Edits to a nanobody against an alphaproteobacterial endonuclease domain-containing protein

The target is an endonuclease domain-containing protein from Alphaproteobacteria, possibly a single domain of it.

Target sequence: MPIRKPHKRARNLRKTMPEAERRLWVRLRNRQLGDFRFRRQHSIGPYIADFACIEAMLVIECDGEQHGFDAFRAHDAKRDAFLESEGWTVLRFWNREIHDNMDGVLETIHDAARKSVLFLRSKPDESGDEN

Starting nanobody, numbered sequentially along the chain: QVKLEESGGGLVQAGGSLRLSCAASERSLSRRNMAWFRQAPGAEREFVAVIRALTGFPYYADSVKGRFTISRDNAKVTVYLQMNNLKREDTAVYFCAVGKSPSSMSFDPDYAYWGQGTQVTVSS

Computed backbone of the complex, before any changes:
């Protein structure tokens, strides 16, 4: 018989935004970072990004301190490779870094978004029958 | 072939200071987290400090907070450890390490490349 629902406590964790993710969202929402629009829990193929700025093709991921299991690291690498193959730039920040260095995190995101938009605008038009 | 070359170790009086350096041989590693670990005689290797490539954010083991400062020079692909107010308990071989992923932090298996180590000995 398939397991239809995870343990109640694990299910509750999935419904609530983690503390670091919530803190970062408060600073990204409503175009308040450089007039860029971020979306939370944005689907890209089989994956759901914590945050995405579609204009900049930028994904932001909040990482817990549970890194070190090969399974977690392999899954993250596969996820990142897929996102990059689809044209996304992926930035990962430690949860502690978001908590203790919010200004540095925001500056890094803003700089990456600006650089990505400049790069995307410099690409030749794919329908480029003209010029 | 990746090489990590530590320097700056030596003998120092308790309360003194040392500055360790570690240069990576490959520029491709400039975007990797870099860390210091240490191993005292008869002990397991333990985490000391790590610095994010992306943000420059440092993270320290509790035993060294306030006394040690990690920094990096991305152009030289070099990480530094400024060690102040040294104690006899800081006596160890110090290893430089480069992370496997952008998320590498305080867990030893998350590190792909390791230096040969530099001895730090703190005398009374």

All structures and outcomes here are computed predictions, not measurements.

1. S28T/R32Y/M105G edits the starting design, the initial running best. Binder Ser28 and Arg32 in CDR1 make no steady target contact, while Met105 in CDR3 lies against target Trp94. Engineered into the running best, these edits greatly loosen predicted binding. The variant has no reliable pose. Glycine removes a side chain from Trp94 and adds flexibility, which may contribute.

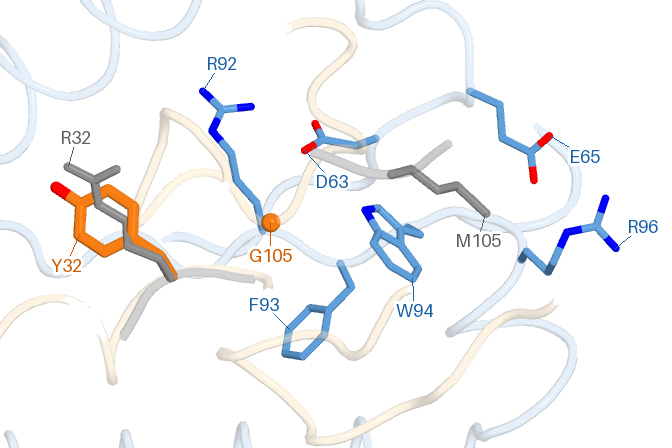
M105G and R32Y on the earlier pose near target Arg92, Phe93 and Trp94, with old side chains gray, new ones orange and target residues blue. These views use one predicted model apiece and draw its polar contacts as dashes; only those that persist from model to model count as bonds in the text.

2. S106P/F107T changes CDR3, where binder Ser106 has no steady contact and Phe107 rests on target Gly68. Against the running best, the pair likely loses on predicted binding, by a wide margin. No dependable pose emerges. A stiffer backbone and a smaller side chain may unsettle this version of the loop.

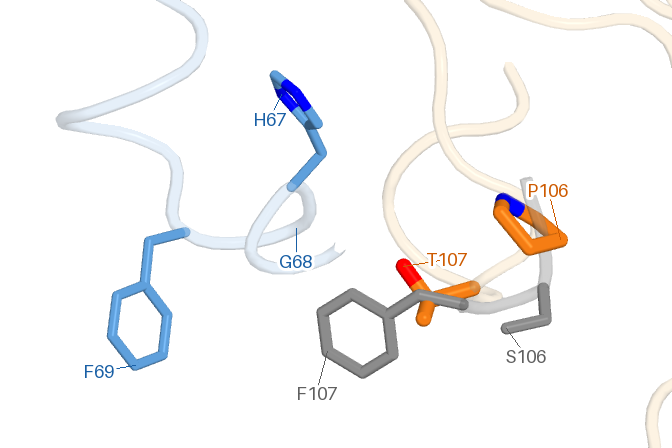
F107T and S106P on the earlier pose, near target His67, Gly68 and Phe69.

3. T55I/Y59E/F107W spans two loops. In CDR2, binder Thr55 touches target Phe93 and hydrogen-bonds to Glu97, and Tyr59 meets target Arg96; binder Phe107 contacts target Gly68. For predicted binding, the combination is strongly detrimental. Its placement is uncertain. Isoleucine cannot replace the threonine hydroxyl, and glutamate adds negative charge near acidic Glu97; either could matter.

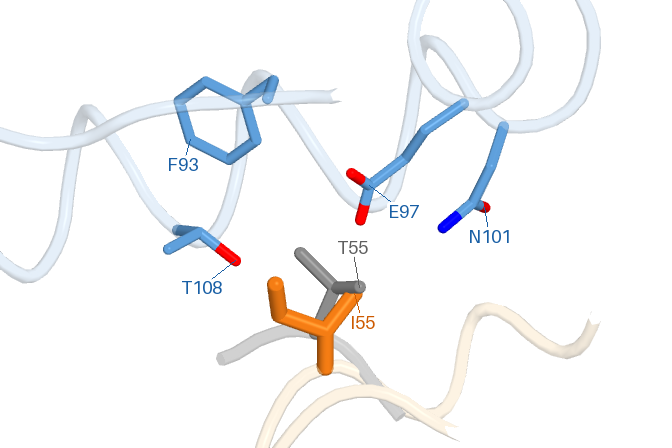
T55I on the earlier pose, near target Phe93, Glu97 and Asn101.

4. L54A/K100W/D110S replaces binder Leu54 in CDR2, which contacts target Leu91, Phe93 and Thr108. In CDR3, Lys100 sits against like-charged target Arg73, and Asp110 forms a salt bridge with that arginine. In the prediction, the variant looks like a much worse binder than the running best. It finds no trustworthy pose. Lost hydrophobic contact and the missing salt bridge may outweigh any relief of repulsion.

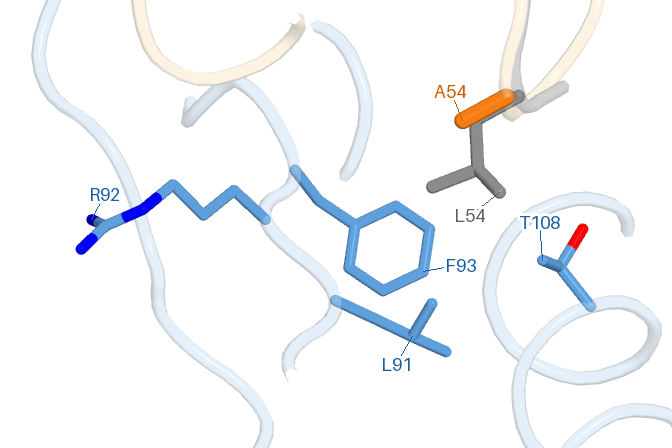
L54A on the earlier pose, near target Leu91, Phe93 and Thr108.

5. R52K/F57R/M105W alters the surroundings of target Trp94, which all three binder residues touch. Arg52 in CDR2 also hydrogen-bonds to the target Arg92 backbone and pairs with Glu97, while Phe57 reaches target Glu97, Asp100 and Asn101. With these edits, the modelled association seems to deteriorate. The pose is unresolved. Lysine keeps the charge but lacks arginine's flat, branched hydrogen-bonding group, one possible cause.

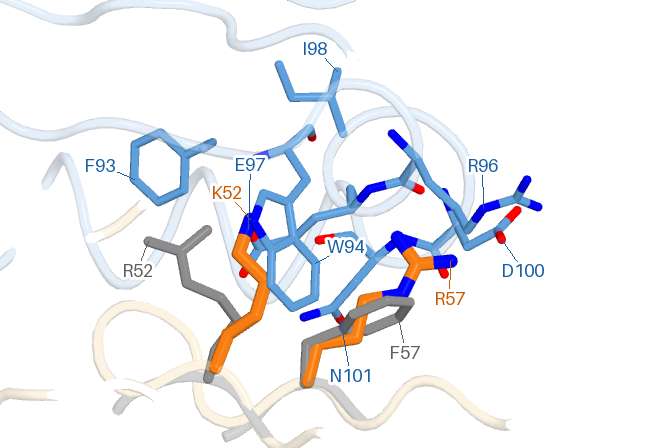
F57R and R52K on the earlier pose, near target Trp94, Glu97 and Asp100.

6. V50R/T55H/F57K changes CDR2, where binder Val50 and Phe57 contact target Trp94 and Thr55 bonds to target Glu97. Engineered into the running best, the edits sharply loosen predicted binding. No binding mode is well supported. Long cationic side chains may cover the tryptophan poorly and be repelled by nearby target Arg96.

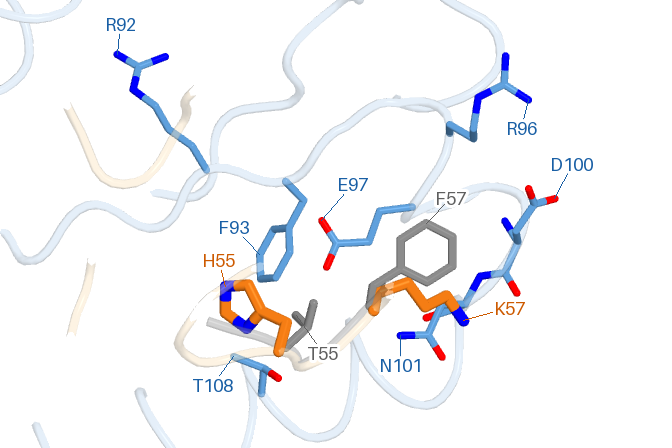
T55H and F57K on the earlier pose, near target Arg96, Glu97 and Asp100.

7. S103N/M105N/S106P edits CDR3. Binder Ser103 hydrogen-bonds to target Asp63, touches His67 and bonds through the backbone with Trp94. Met105 lies on that tryptophan, and Ser106 has no steady partner. Against the running best, the variant likely wins on predicted binding by a wide margin, and it is carried forward.

The pose shifts. Binder Asn103 hydrogen-bonds to the backbone of target Val90 and Arg92 and contacts Leu91, while Asn105 and Pro106 both meet target Trp94. Binder Tyr60 and Phe107 gain contact with target Arg96, though Val50 leaves Trp94. An amide can both donate and accept hydrogen bonds, so Asn103 plausibly suits this strand's exposed backbone. No edit is isolated, and S106P also appears in losing variant 2.

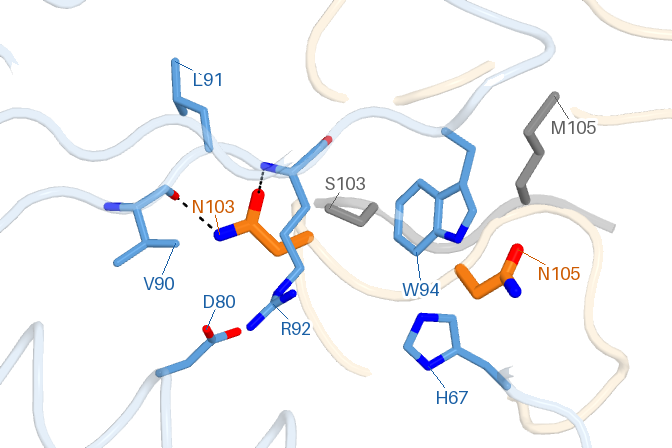
S103N and M105N near target Val90, Arg92 and Trp94, with the old binder laid onto the new pose.

8. F57S/N103I/D110Q replaces binder Phe57, now against target Asn101; Asn103, bonded to the target strand; and Asp110, paired with target Arg73. For predicted binding, the set is highly detrimental. The complex cannot be modelled reliably. Isoleucine has no side-chain hydrogen bonds to offer the strand, a plausible cost alongside the lost ring and charge.

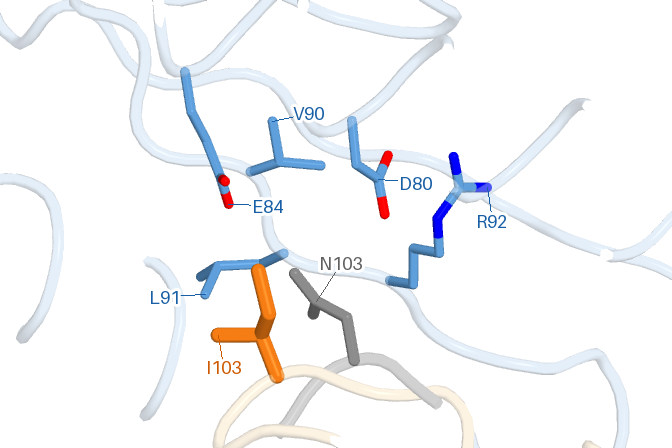
N103I on the earlier pose, near target Val90, Leu91 and Arg92.

9. F57L/Y59F/P106N changes binder Phe57 at target Asn101, Pro106 at target Trp94, and Tyr59, which touches target Arg96 and hydrogen-bonds to Glu97. The variant looks, by prediction, like a far worse binder than the running best. Its pose is indeterminate. Although two edits are conservative, losing the tyrosine hydroxyl or proline's rigidity may be costly.

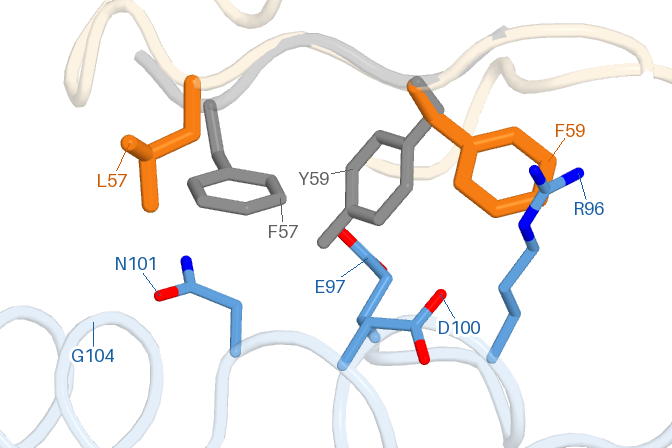
Y59F and F57L on the earlier pose, near target Arg96, Glu97 and Asn101.

10. T55L/S104K/D108L replaces binder Thr55, now only grazing target Phe93, Glu97 and their neighbors. In CDR3, Ser104 brushes target Trp94 and Asp108 forms a salt bridge with target Arg73. With these edits, the computed association seems to deteriorate severely. No credible pose results. Larger residues may not fit at 55 and 104, and the salt bridge cannot form.

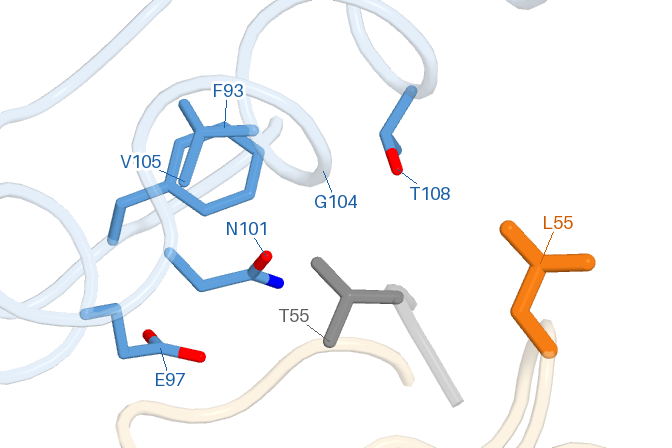
T55L on the earlier pose, near target Phe93, Glu97 and Thr108.

11. L54F/T55I/Y59R returns to CDR2. Binder Leu54 contacts target Leu91 and Phe93 and bonds through the backbone with Thr108, Thr55 makes only light contact, and Tyr59 meets target Arg96 and Glu97. Engineered into the running best, the edits greatly loosen predicted binding. The binder is not reliably placed. Added bulk may crowd the site, and Arg59 could repel target Arg96.

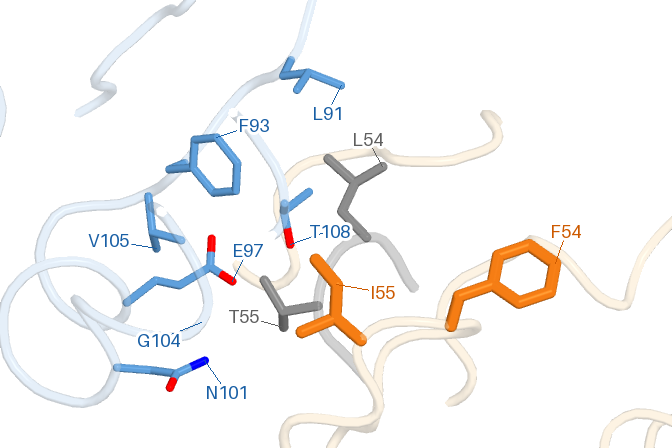
T55I and L54F on the earlier pose, near target Leu91, Phe93 and Thr108.

12. R31T/D110E changes binder Arg31 in CDR1, which has no steady contact, and Asp110, salt-bridged to target Arg73. Against the running best, the pair likely loses on predicted binding. The pose shifts, and neither new residue holds a contact. Binder Leu54 and Thr55 settle against target Thr108 and Phe93, but Tyr60 loses its bond to target Arg96. In this loop, the longer glutamate apparently gives up Arg73 without finding another partner.

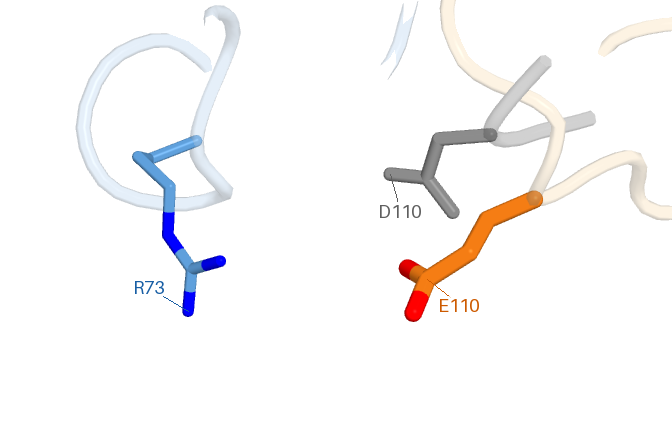
D110E beside target Arg73.

13. R52P/P106I/D110Y replaces binder Arg52, which engages target Arg92, Trp94 and Glu97; Pro106, on target Trp94; and Asp110, paired with target Arg73. For predicted binding, the combination is very detrimental. No pose is convincing. Salt bridges are removed from both loops, and proline may also distort CDR2.

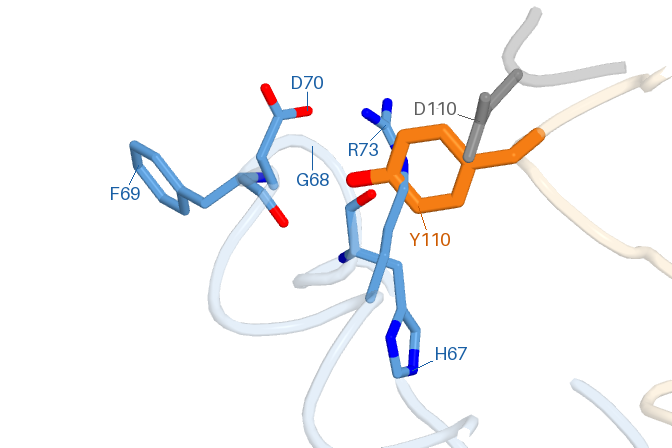
D110Y on the earlier pose, near target Phe69, Asp70 and Arg73.

14. F107T/D108E/D110E edits CDR3, where binder Phe107 contacts target Trp94, Arg96 and Glu97, and both aspartates pair with target Arg73. In the prediction, the variant looks like a better binder than the running best, and it takes that place.

The pose shifts. Binder Thr107 meets target Arg73, Glu108 has no steady partner, and Glu110 touches target Ala74 and hydrogen-bonds to the side chain and backbone of His75. Binder Val50 regains target Trp94, Leu54 leaves target Leu91 and Phe93, and Arg31 nears target Lys115. The hold on His75 may compensate for the lost salt bridges. F107T and D110E each appear in an earlier losing variant, so their value probably depends on the surrounding loop.

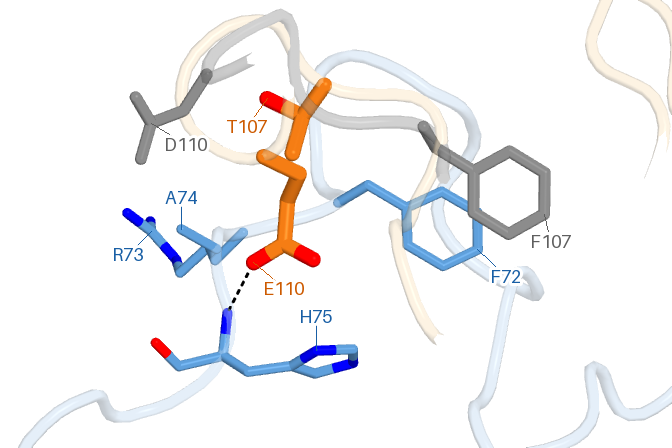
F107T and D110E near target Arg73, Ala74 and His75, with the old binder laid onto the new pose.

15. T55D/Y59L changes binder Thr55, which touches target Phe93 and bonds to Glu97, and Tyr59, now against target Glu65, Trp94 and Arg96. With this pair, the predicted association seems to deteriorate markedly. The pose becomes unreliable. Aspartate would put a like charge beside Glu97, and leucine lacks tyrosine's broad ring.

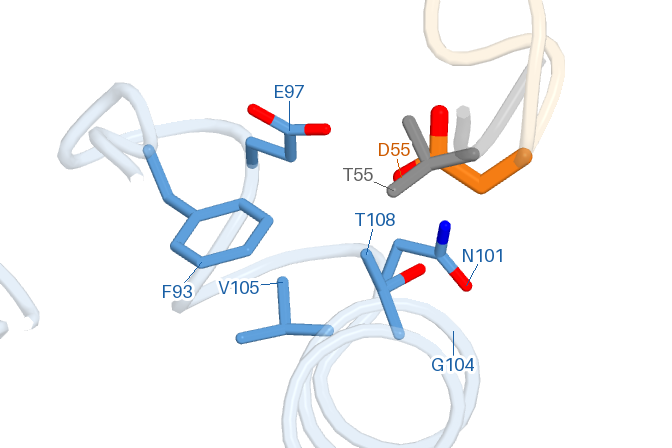
T55D on the earlier pose, near target Phe93, Glu97 and Asn101.

16. L54Y/N105E/T107I replaces binder Leu54 at target Thr108, Thr107 at target Arg73, and Asn105, which touches target Phe72 and hydrogen-bonds to His75 and Trp94. Engineered into the running best, the edits greatly loosen predicted binding. No dependable pose is obtained. Glutamate lacks asparagine's side-chain hydrogen-bond donor and may be repelled by target Asp63.

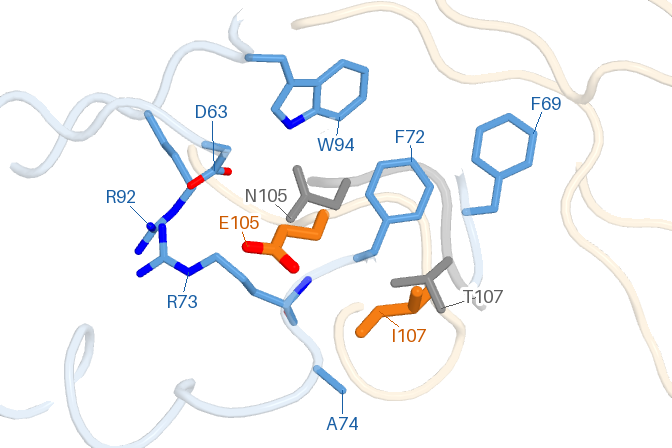
N105E and T107I near target Asp63, Phe72, Arg73 and Trp94.

17. R31T/P102V changes binder Arg31, now near like-charged target Lys115, and Pro102 in CDR3, which has no steady contact. Against the running best, the pair likely wins on predicted binding and is kept. Binder Thr31 has no steady partner, and Val102 only brushes target Leu91. Binder Asn105 trades its bond to target Trp94 for one to Asp63, while Tyr59 gains target Asp70 and Thr107 gains Phe72. Relief of a repulsion absent in variant 12 may help, as may a more flexible CDR3.

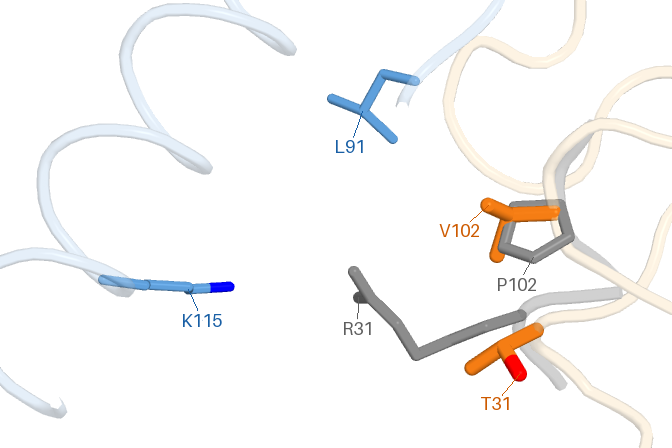
R31T and P102V with target Leu91 and Lys115.

Variant 17 is the overall best, carrying R31T/P102V/S103N/M105N/S106P/F107T/D108E/D110E. It has a confidently modelled interface and is predicted to bind far better than the starting design.

Final sequence: QVKLEESGGGLVQAGGSLRLSCAASERSLSTRNMAWFRQAPGAEREFVAVIRALTGFPYYADSVKGRFTISRDNAKVTVYLQMNNLKREDTAVYFCAVGKSVNSNPTEPEYAYWGQGTQVTVSS

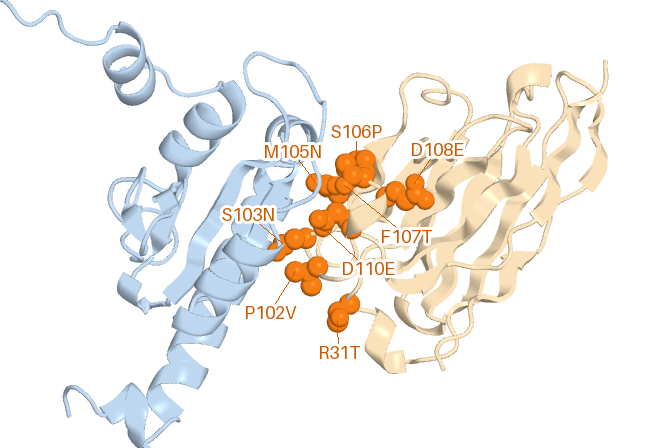
The final complex, with the target pale blue, the binder pale orange and side chains that differ from the start as orange spheres.

The predictions favor a binder that surrounds target Trp94 with CDR2: compact Val50, aromatic Phe57 and Tyr59, and Arg52, which also bonds to the target Arg92 backbone and pairs with Glu97. Small hydroxyl-bearing side chains or rings complete this face, with binder Thr55 bonding to target Glu97 and Tyr59 to target Asp70.

In CDR3, they favor neutral amides: binder Asn103 for the target backbone at Val90 and Arg92, and Asn105 for target Asp63, His75 and the Arg73 backbone. Compact Pro106, Thr107 and Pro109 fit against target Phe72 to Ala74, and Glu110 suits target His75 in this version of the loop.

The predictions disfavor variants that alter the CDR2 contact residues, strip the amide from binder position 103 or put an acid at 105. A positive charge near target Lys115 also seems best avoided. Because every variant combines edits, these preferences apply to combinations more firmly than to single residues.